# Fitting an antibody to the surface of regX3

The surface this antibody Fv covers on sensory transduction protein regX3 combines a positively charged helix face, a short strand and several loops, one rich in histidine and proline. Every statement about binding here rests on a computed assessment of a predicted structure, not a measurement.

Target sequence: MKLNEEEKKIFEDFLSFLQLHPELKKWELSSEPVLSLPDLEIDPSQRLVRCNQKEVGLTAKEYSLLCLLTVNNGRVLTYSQIYEKVWGEALTINERGTIGYHVRNLRKKLYSADPHHPFIIESVREVGYRFQTTS

Starting design: VH: QVQLVQSGAEVKKPGASVKVSCKASGYTFTDYPIHWVRQAPGQGLEWVGWIRPNKGYPFYAQKFRGRVTMTRDTSISTAYMELSRLRSDDTAVYYCARDLNPDTIPAFAYWGRGTLVTVSS VL: QAVLTQPPSVSGAPGQRVTISCTGSSSDIDDDSPFHWYQQLPGTAPKLLIYGNNKRASGVPDRFSGSKSGTSASLAITGLQAEDEADYYCQSRDLSRGSEVFGGGTQLTVL

Predicted starting complex, target first:
Amino acid sequence: MKLNEEEKKIFEDFLSFLQLHPELKKWELSSEPVLSLPDLEIDPSQRLVRCNQKEVGLTAKEYSLLCLLTVNNGRVLTYSQIYEKVWGEALTINERGTIGYHVRNLRKKLYSADPHHPFIIESVREVGYRFQTTS
Amino acid sequence: QVQLVQSGAEVKKPGASVKVSCKASGYTFTDYPIHWVRQAPGQGLEWVGWIRPNKGYPFYAQKFRGRVTMTRDTSISTAYMELSRLRSDDTAVYYCARDLNPDTIPAFAYWGRGTLVTVSS
Amino acid sequence: QAVLTQPPSVSGAPGQRVTISCTGSSSDIDDDSPFHWYQQLPGTAPKLLIYGNNKRASGVPDRFSGSKSGTSASLAITGLQAEDEADYYCQSRDLSRGSEVFGGGTQLTVL
């Protein structure tokens, strides 16, 4: 993101405001917060995932899929949206099959860590996928 | 040893709510999820969801999301399932069941005797 | 569109062998998902017979056995007895929905 001089000043004023309110200092761009959902922790600074406090070893694609889906918790992401965000290309030949392979392995690893995890990666038929918590 | 004792039969009108209880004994209540399974008259078994009693986290089958609430009271080792906006096709026996092993894919080794819920006008 | 499909009924004479199939949808049932089997006598709660594809629950006679092939399972009952007349359900997990799923049930009649 490129900021003009006025946007930079606004941004810097907001950062100064955050220094006065340490409880609000979550959005400093040089560090990412730990995402904590019921029985799921994602620490982007370490690329670490825990499910029910057990470390889950994900491949780079599985990790990127999980991060994309969890930050969009509750929203359906289309196959094209997922493929573009995770693979960085607008390929169309077998994007559904490629995504499906990685989602299947991600689901298996999460269920292996906790067979009763209180979240789900749902298939939305003919559309894509959605991460959801049920609490 | 392991026992799941359910509340008695209920008769409800369409649009009402029902809350079924399941009192557990003979094991550490907080170590095992409680599942709810229903069976309409003359029909098969239908899974409704589960609750993990230690933190009170529930999980609901998609069909029931928005109408079912599962809770528990750990002080009396009791799980509850509440179903709202009842319809005639919610008439069923509602079972609670416990897993054989909470660390593996669920196999329902212990069942309550069921609670008949009848929805009629 | 059923995730687990069972025949509605099977029958056999006393002493015979019967099998009950449970066919899983390969789009919903993973190859690694275990199958469990339940017996339900009239007017009673279901009883766990077989878990983890082929392990008998406590107190279940060895004439009951289970097997799995891919996303499908089979329950076999040998030496069929009158008290085996019951409904039988398979169960597995649909990973995509995070749901436990039962087959539609199979009514076993002992002739």

Numbering is sequential along each chain. Binder residues carry VH or VL, and all others belong to the target. Each candidate makes one replacement in the parent, the best design so far.

## 1. VL p.Asp30Glu

Problem: VL Asp30 forms salt bridges with Arg104 and Lys108 on the target helix. What does a longer acid do?

Solution: The candidate ranks about the same, so the parent stays. Glutamate keeps both bridges and adds packing, but VL Asp31 loses its bridge to Arg104, possibly offsetting the gain.

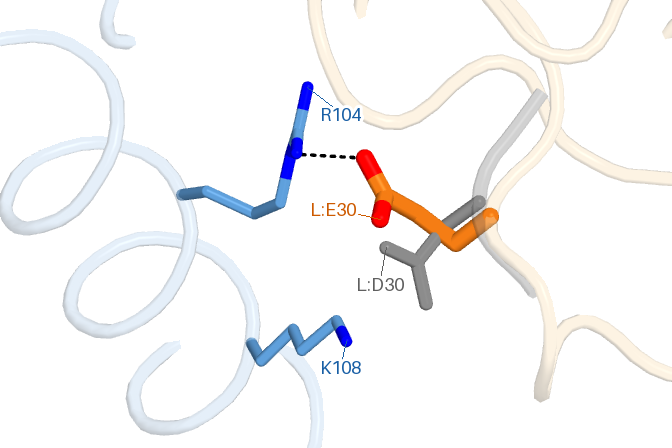
VL p.Asp30Glu, with the old side chain gray, the new one orange and target Arg104 and Lys108 blue. The close-ups each come from a single predicted structure, whose polar contacts are dashed; the description keeps to bonds found in a majority of the models.

## 2. VH p.Ile105Pro

Problem: VH Ile105, in CDR-H3, only grazes Pro115. How does proline fare here?

Solution: It is predicted to bind better and becomes the parent. The proline rests against Tyr111 and VL Leu95 reaches Arg107, though VL Arg93 loses its hydrogen bond to the Pro115 backbone. The rigid ring may settle the loop against the helix.

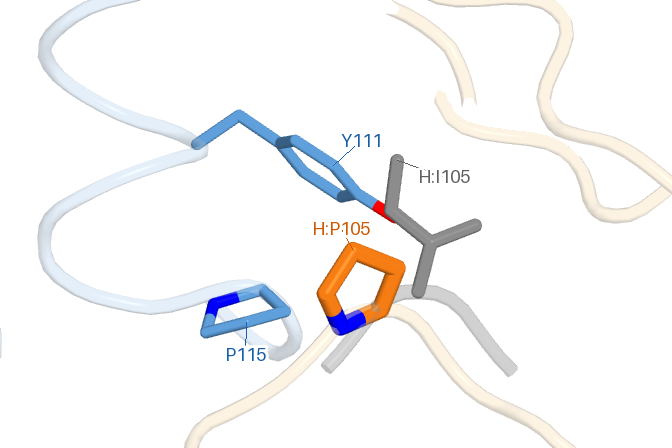
VH p.Ile105Pro beside target Tyr111 and Pro115.

## 3. VH p.Asp103Trp

Problem: VH Asp103, also in CDR-H3, makes a salt bridge with Lys54. What if a large aromatic takes its place?

Solution: Predicted binding hardly moves, and the parent stays. Tryptophan gives up the bridge and merely brushes Pro115, while VH Phe59 leaves Pro118. The bridge may be worth little.

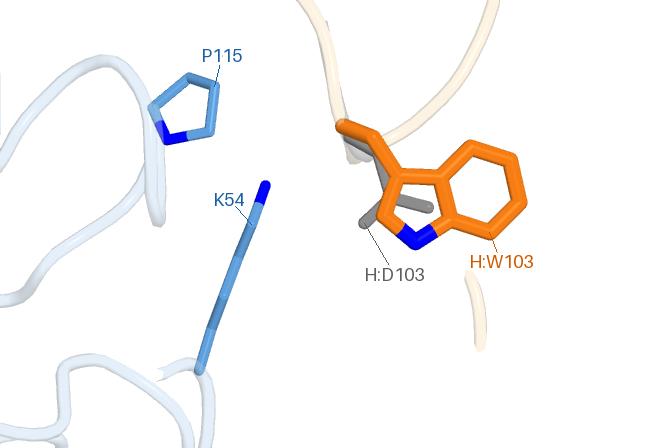
VH p.Asp103Trp with target Lys54 and Pro115.

## 4. VH p.Arg52Asn

Problem: In CDR-H2, VH Arg52 pairs with Asp39 and Asp114 and lies against His116. How does a short, neutral amide compare?

Solution: The replacement is predicted to weaken binding and is dropped. Asparagine scarcely reaches Asp39, VH His35 loses its hydrogen bond to His116, and VH Trp50 leaves Pro118. Losing the positive charge between two acids is the likely cost.

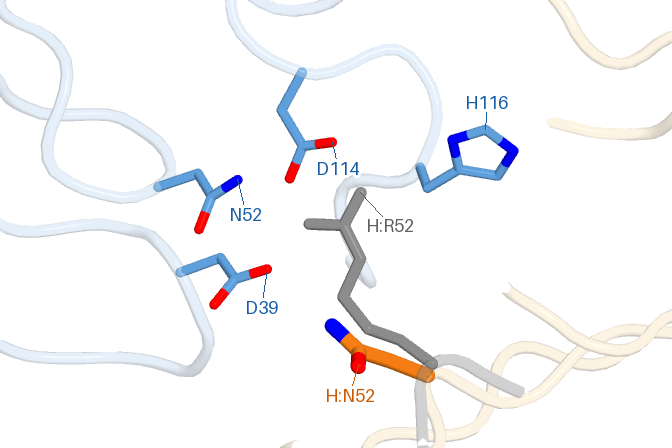
VH p.Arg52Asn among target Asp39, Asn52, Asp114 and His116.

## 5. VH p.Pro33Asn

Problem: VH Pro33, in CDR-H1, sits against His116. What does a polar side chain do there?

Solution: This candidate ranks lower, so proline stays. Asparagine keeps the packing and adds a hydrogen bond to His116, and further contacts appear elsewhere. These gains do not explain the result; proline's backbone constraint may matter more.

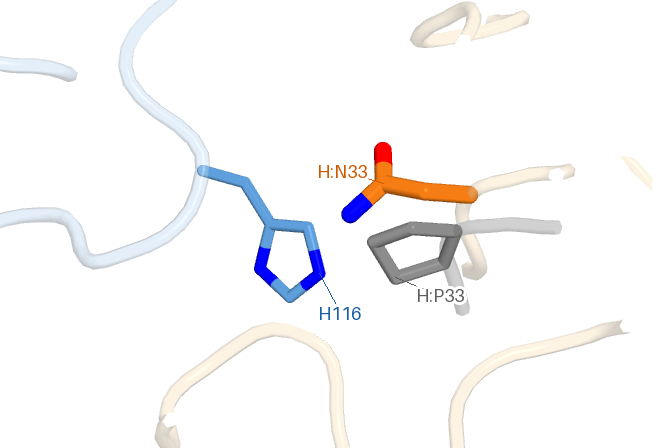
VH p.Pro33Asn next to target His116.

## 6. VH p.Pro33Leu

Problem: What if leucine, nonpolar but larger, replaces the VH Pro33 ring against His116?

Solution: It is predicted to bind far worse and is set aside. No reliable bound arrangement emerges, so there are no contacts to interpret. Crowding or an altered loop shape is only a guess.

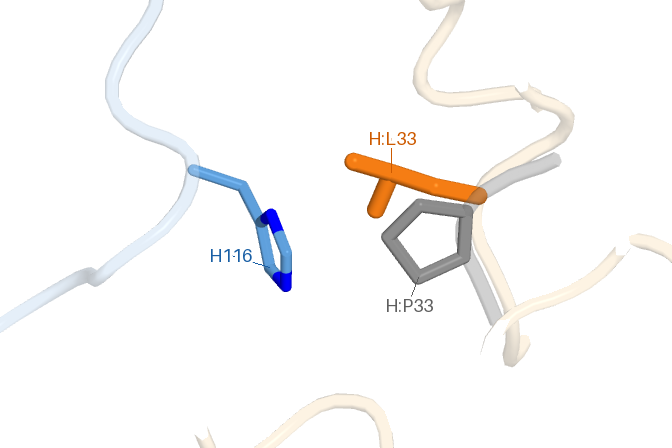
VH p.Pro33Leu with target His116.

## 7. VH p.Thr104Ser

Problem: VH Thr104, in CDR-H3, lightly touches Pro115 and His116. Does removing its methyl group matter?

Solution: The ranking is essentially unchanged, as is the parent. Serine makes the same faint contacts, suggesting that the methyl contributes little.

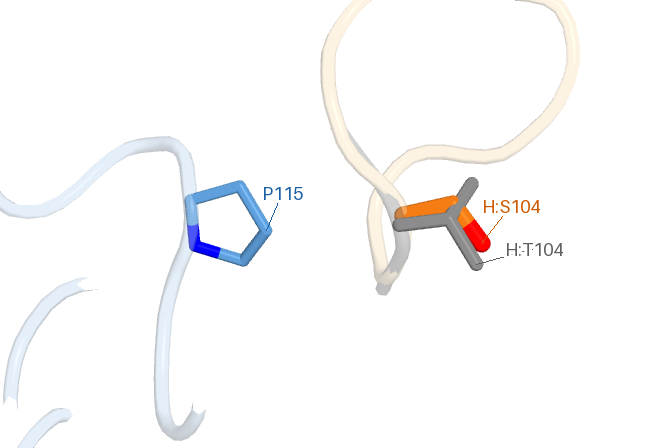
VH p.Thr104Ser near target Pro115.

## 8. VH p.Pro58Thr

Problem: VH Pro58, in CDR-H2, makes a backbone hydrogen bond to Thr134 and leans on Ser135 at the target's C-terminus. What changes with threonine?

Solution: The candidate ranks far higher and becomes the parent. The backbone now bonds to both Thr134 and Ser135, although VH Lys55 loses its salt bridge to Asp39 and VH Phe59 leaves Pro118. Unlike proline, threonine has a backbone NH and readily adopts an extended shape, which may help it pair with the target's tail.

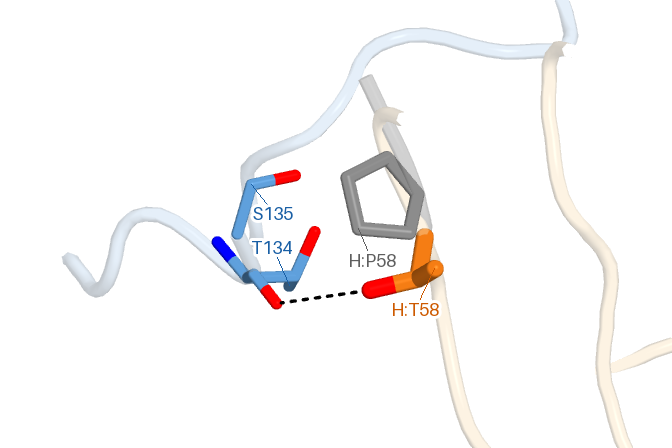
VH p.Pro58Thr alongside target Thr134 and Ser135.

## 9. VH p.Pro33Leu

Problem: VH Pro33 still rests on His116 in the new parent. How does leucine do in this setting?

Solution: It is predicted to weaken binding greatly and is dropped. Leucine touches His116, but VH His35 and VH Asp99 lose their hydrogen bonds to that residue, and VH Asp103 parts from Lys54. The extra bulk probably disturbs the fit around the histidine.

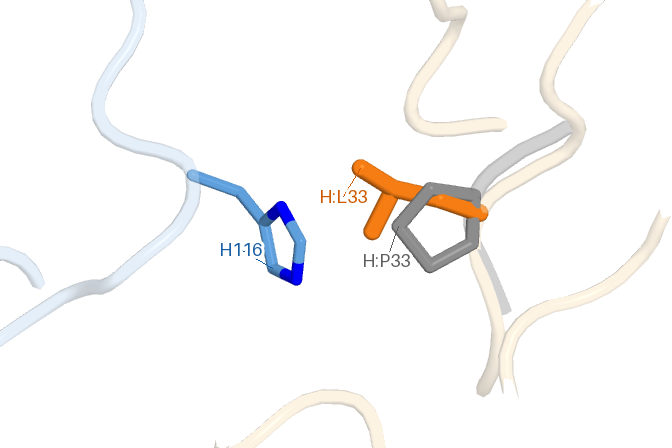
VH p.Pro33Leu beside target His116.

## 10. VH p.Pro102Lys

Problem: VH Pro102, in CDR-H3, hydrogen-bonds to His116 through its backbone. What does a flexible, charged lysine do?

Solution: The candidate ranks about level with the parent and is not kept. The bond disappears and lysine only skims His116, so this contact seems dispensable.

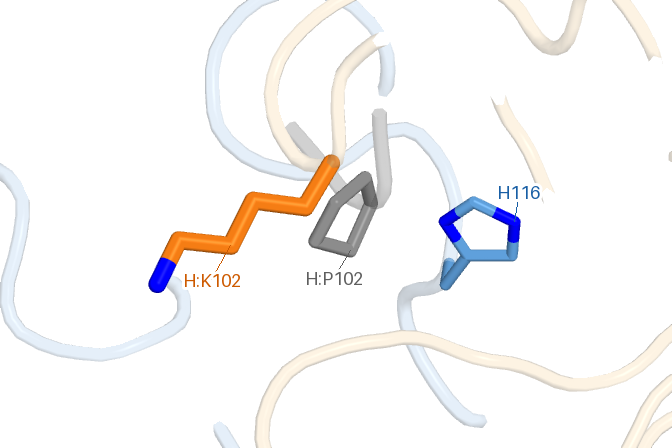
VH p.Pro102Lys near target His116.

## 11. VH p.His35Tyr

Problem: VH His35, in CDR-H1, hydrogen-bonds to His116. How does a larger polar ring compare?

Solution: Tyrosine is predicted to bind worse, so histidine stays. The new ring both bonds to and presses against His116, but VH Pro105 loses its contact with Tyr111. Making room for tyrosine may shift CDR-H3.

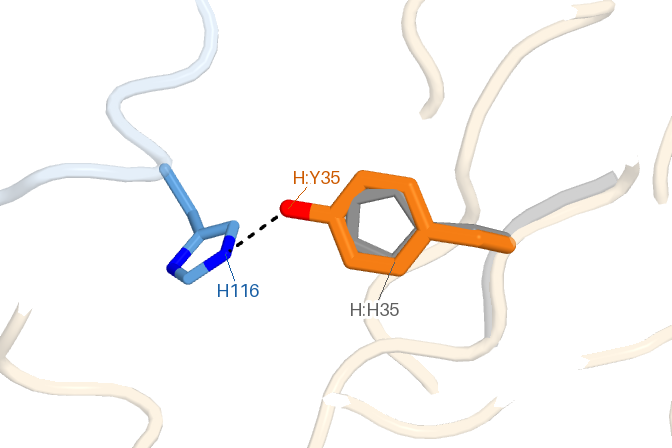
VH p.His35Tyr with target His116.

## 12. VH p.Arg52Lys

Problem: VH Arg52 bridges Asp39 and Asp114, lies against His116 and, in this parent, bonds to that histidine's backbone. What happens with lysine?

Solution: The replacement is predicted to strengthen binding and is carried forward. Lysine keeps all these contacts, so they do not explain the gain. Its smaller charged tip may fit more comfortably while supplying the charge asparagine lacks.

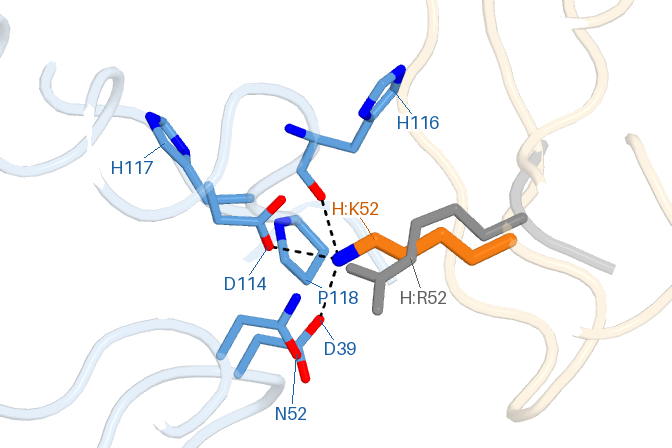
VH p.Arg52Lys among target Asp39, Asn52, Asp114, His116, His117 and Pro118.

## 13. VL p.Asp31Pro

Problem: VL Asp31, in CDR-L1, now has only glancing contact with Arg104. What does proline change?

Solution: Predicted binding stays much the same, and the parent remains. Proline also just grazes Arg104, suggesting a peripheral position.

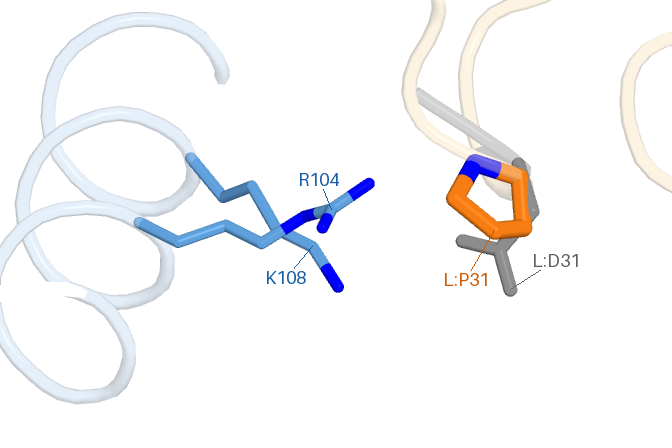
VL p.Asp31Pro near target Arg104 and Lys108.

## 14. VH p.Asp103Ile

Problem: VH Asp103 pairs with Lys54 in this parent too. How does a branched hydrophobic residue fare?

Solution: It ranks about the same and is not adopted. Isoleucine hardly reaches Lys54 or Pro115. VH Pro102 loses its bond to His116 while VL Arg93 regains one to the Pro115 backbone, perhaps an even trade.

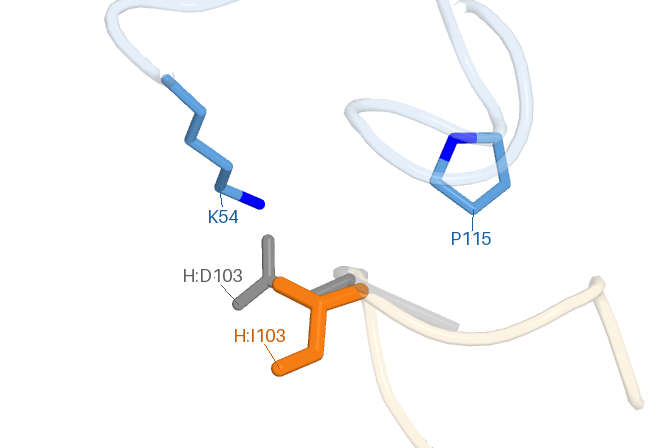
VH p.Asp103Ile with target Lys54 and Pro115.

## 15. VH p.Asp103Glu

Problem: What if VH Asp103, the partner of Lys54, keeps its charge but grows by one carbon?

Solution: No real change in binding is predicted, and aspartate stays. Glutamate loses the bridge and only brushes Lys54 and Pro115. Three different replacements now suggest that this position is tolerant.

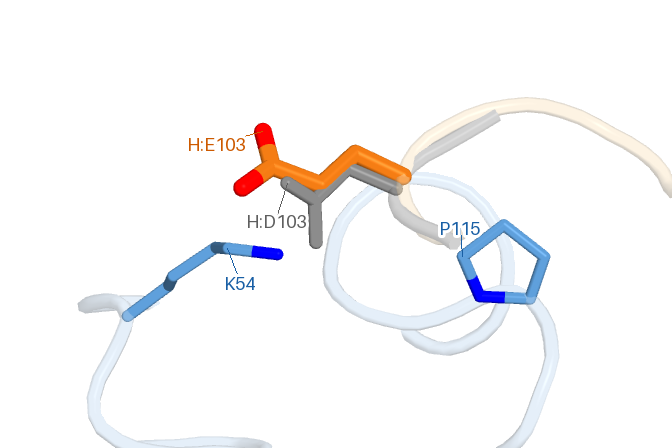
VH p.Asp103Glu beside target Lys54 and Pro115.

## What regX3 wants from a binder

The best design is candidate 12, carrying VH p.Ile105Pro, VH p.Pro58Thr and VH p.Arg52Lys. It ranks far higher than the start, with a confidently predicted interface.

Final design: VH: QVQLVQSGAEVKKPGASVKVSCKASGYTFTDYPIHWVRQAPGQGLEWVGWIKPNKGYTFYAQKFRGRVTMTRDTSISTAYMELSRLRSDDTAVYYCARDLNPDTPPAFAYWGRGTLVTVSS VL: QAVLTQPPSVSGAPGQRVTISCTGSSSDIDDDSPFHWYQQLPGTAPKLLIYGNNKRASGVPDRFSGSKSGTSASLAITGLQAEDEADYYCQSRDLSRGSEVFGGGTQLTVL

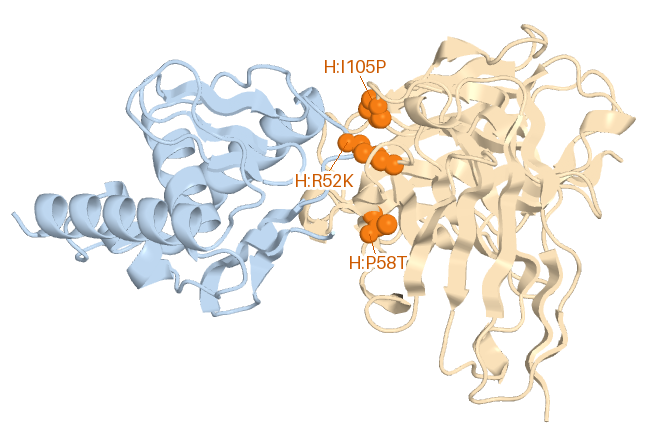
The final complex, with the target pale blue, the binder pale orange and side chains that differ from the start as orange spheres.

The predictions favor a snug enclosure around His116, with packing from VH Pro33, VH Trp50 and VH Pro106 and hydrogen bonds from VH His35 and VH Asp99. Beside it, they favor a long, positive side chain at VH 52 to meet Asp39 and Asp114, with lysine ahead of arginine.

Further out, they favor VH Thr58, whose backbone pairs with the target's tail, and a compact proline at VH 105 against Tyr111. Acids at VL 30 and VL 32 meet the basic helix, with either acid serving at VL 30. VH 102, VH 103, VH 104 and VL 31 tolerate the replacements tried.

The predictions argue against a short, neutral residue at VH 52, proline at VH 58, leucine or asparagine at VH 33, and tyrosine at VH 35. Around His116, they favor preserving the existing fit over adding contacts.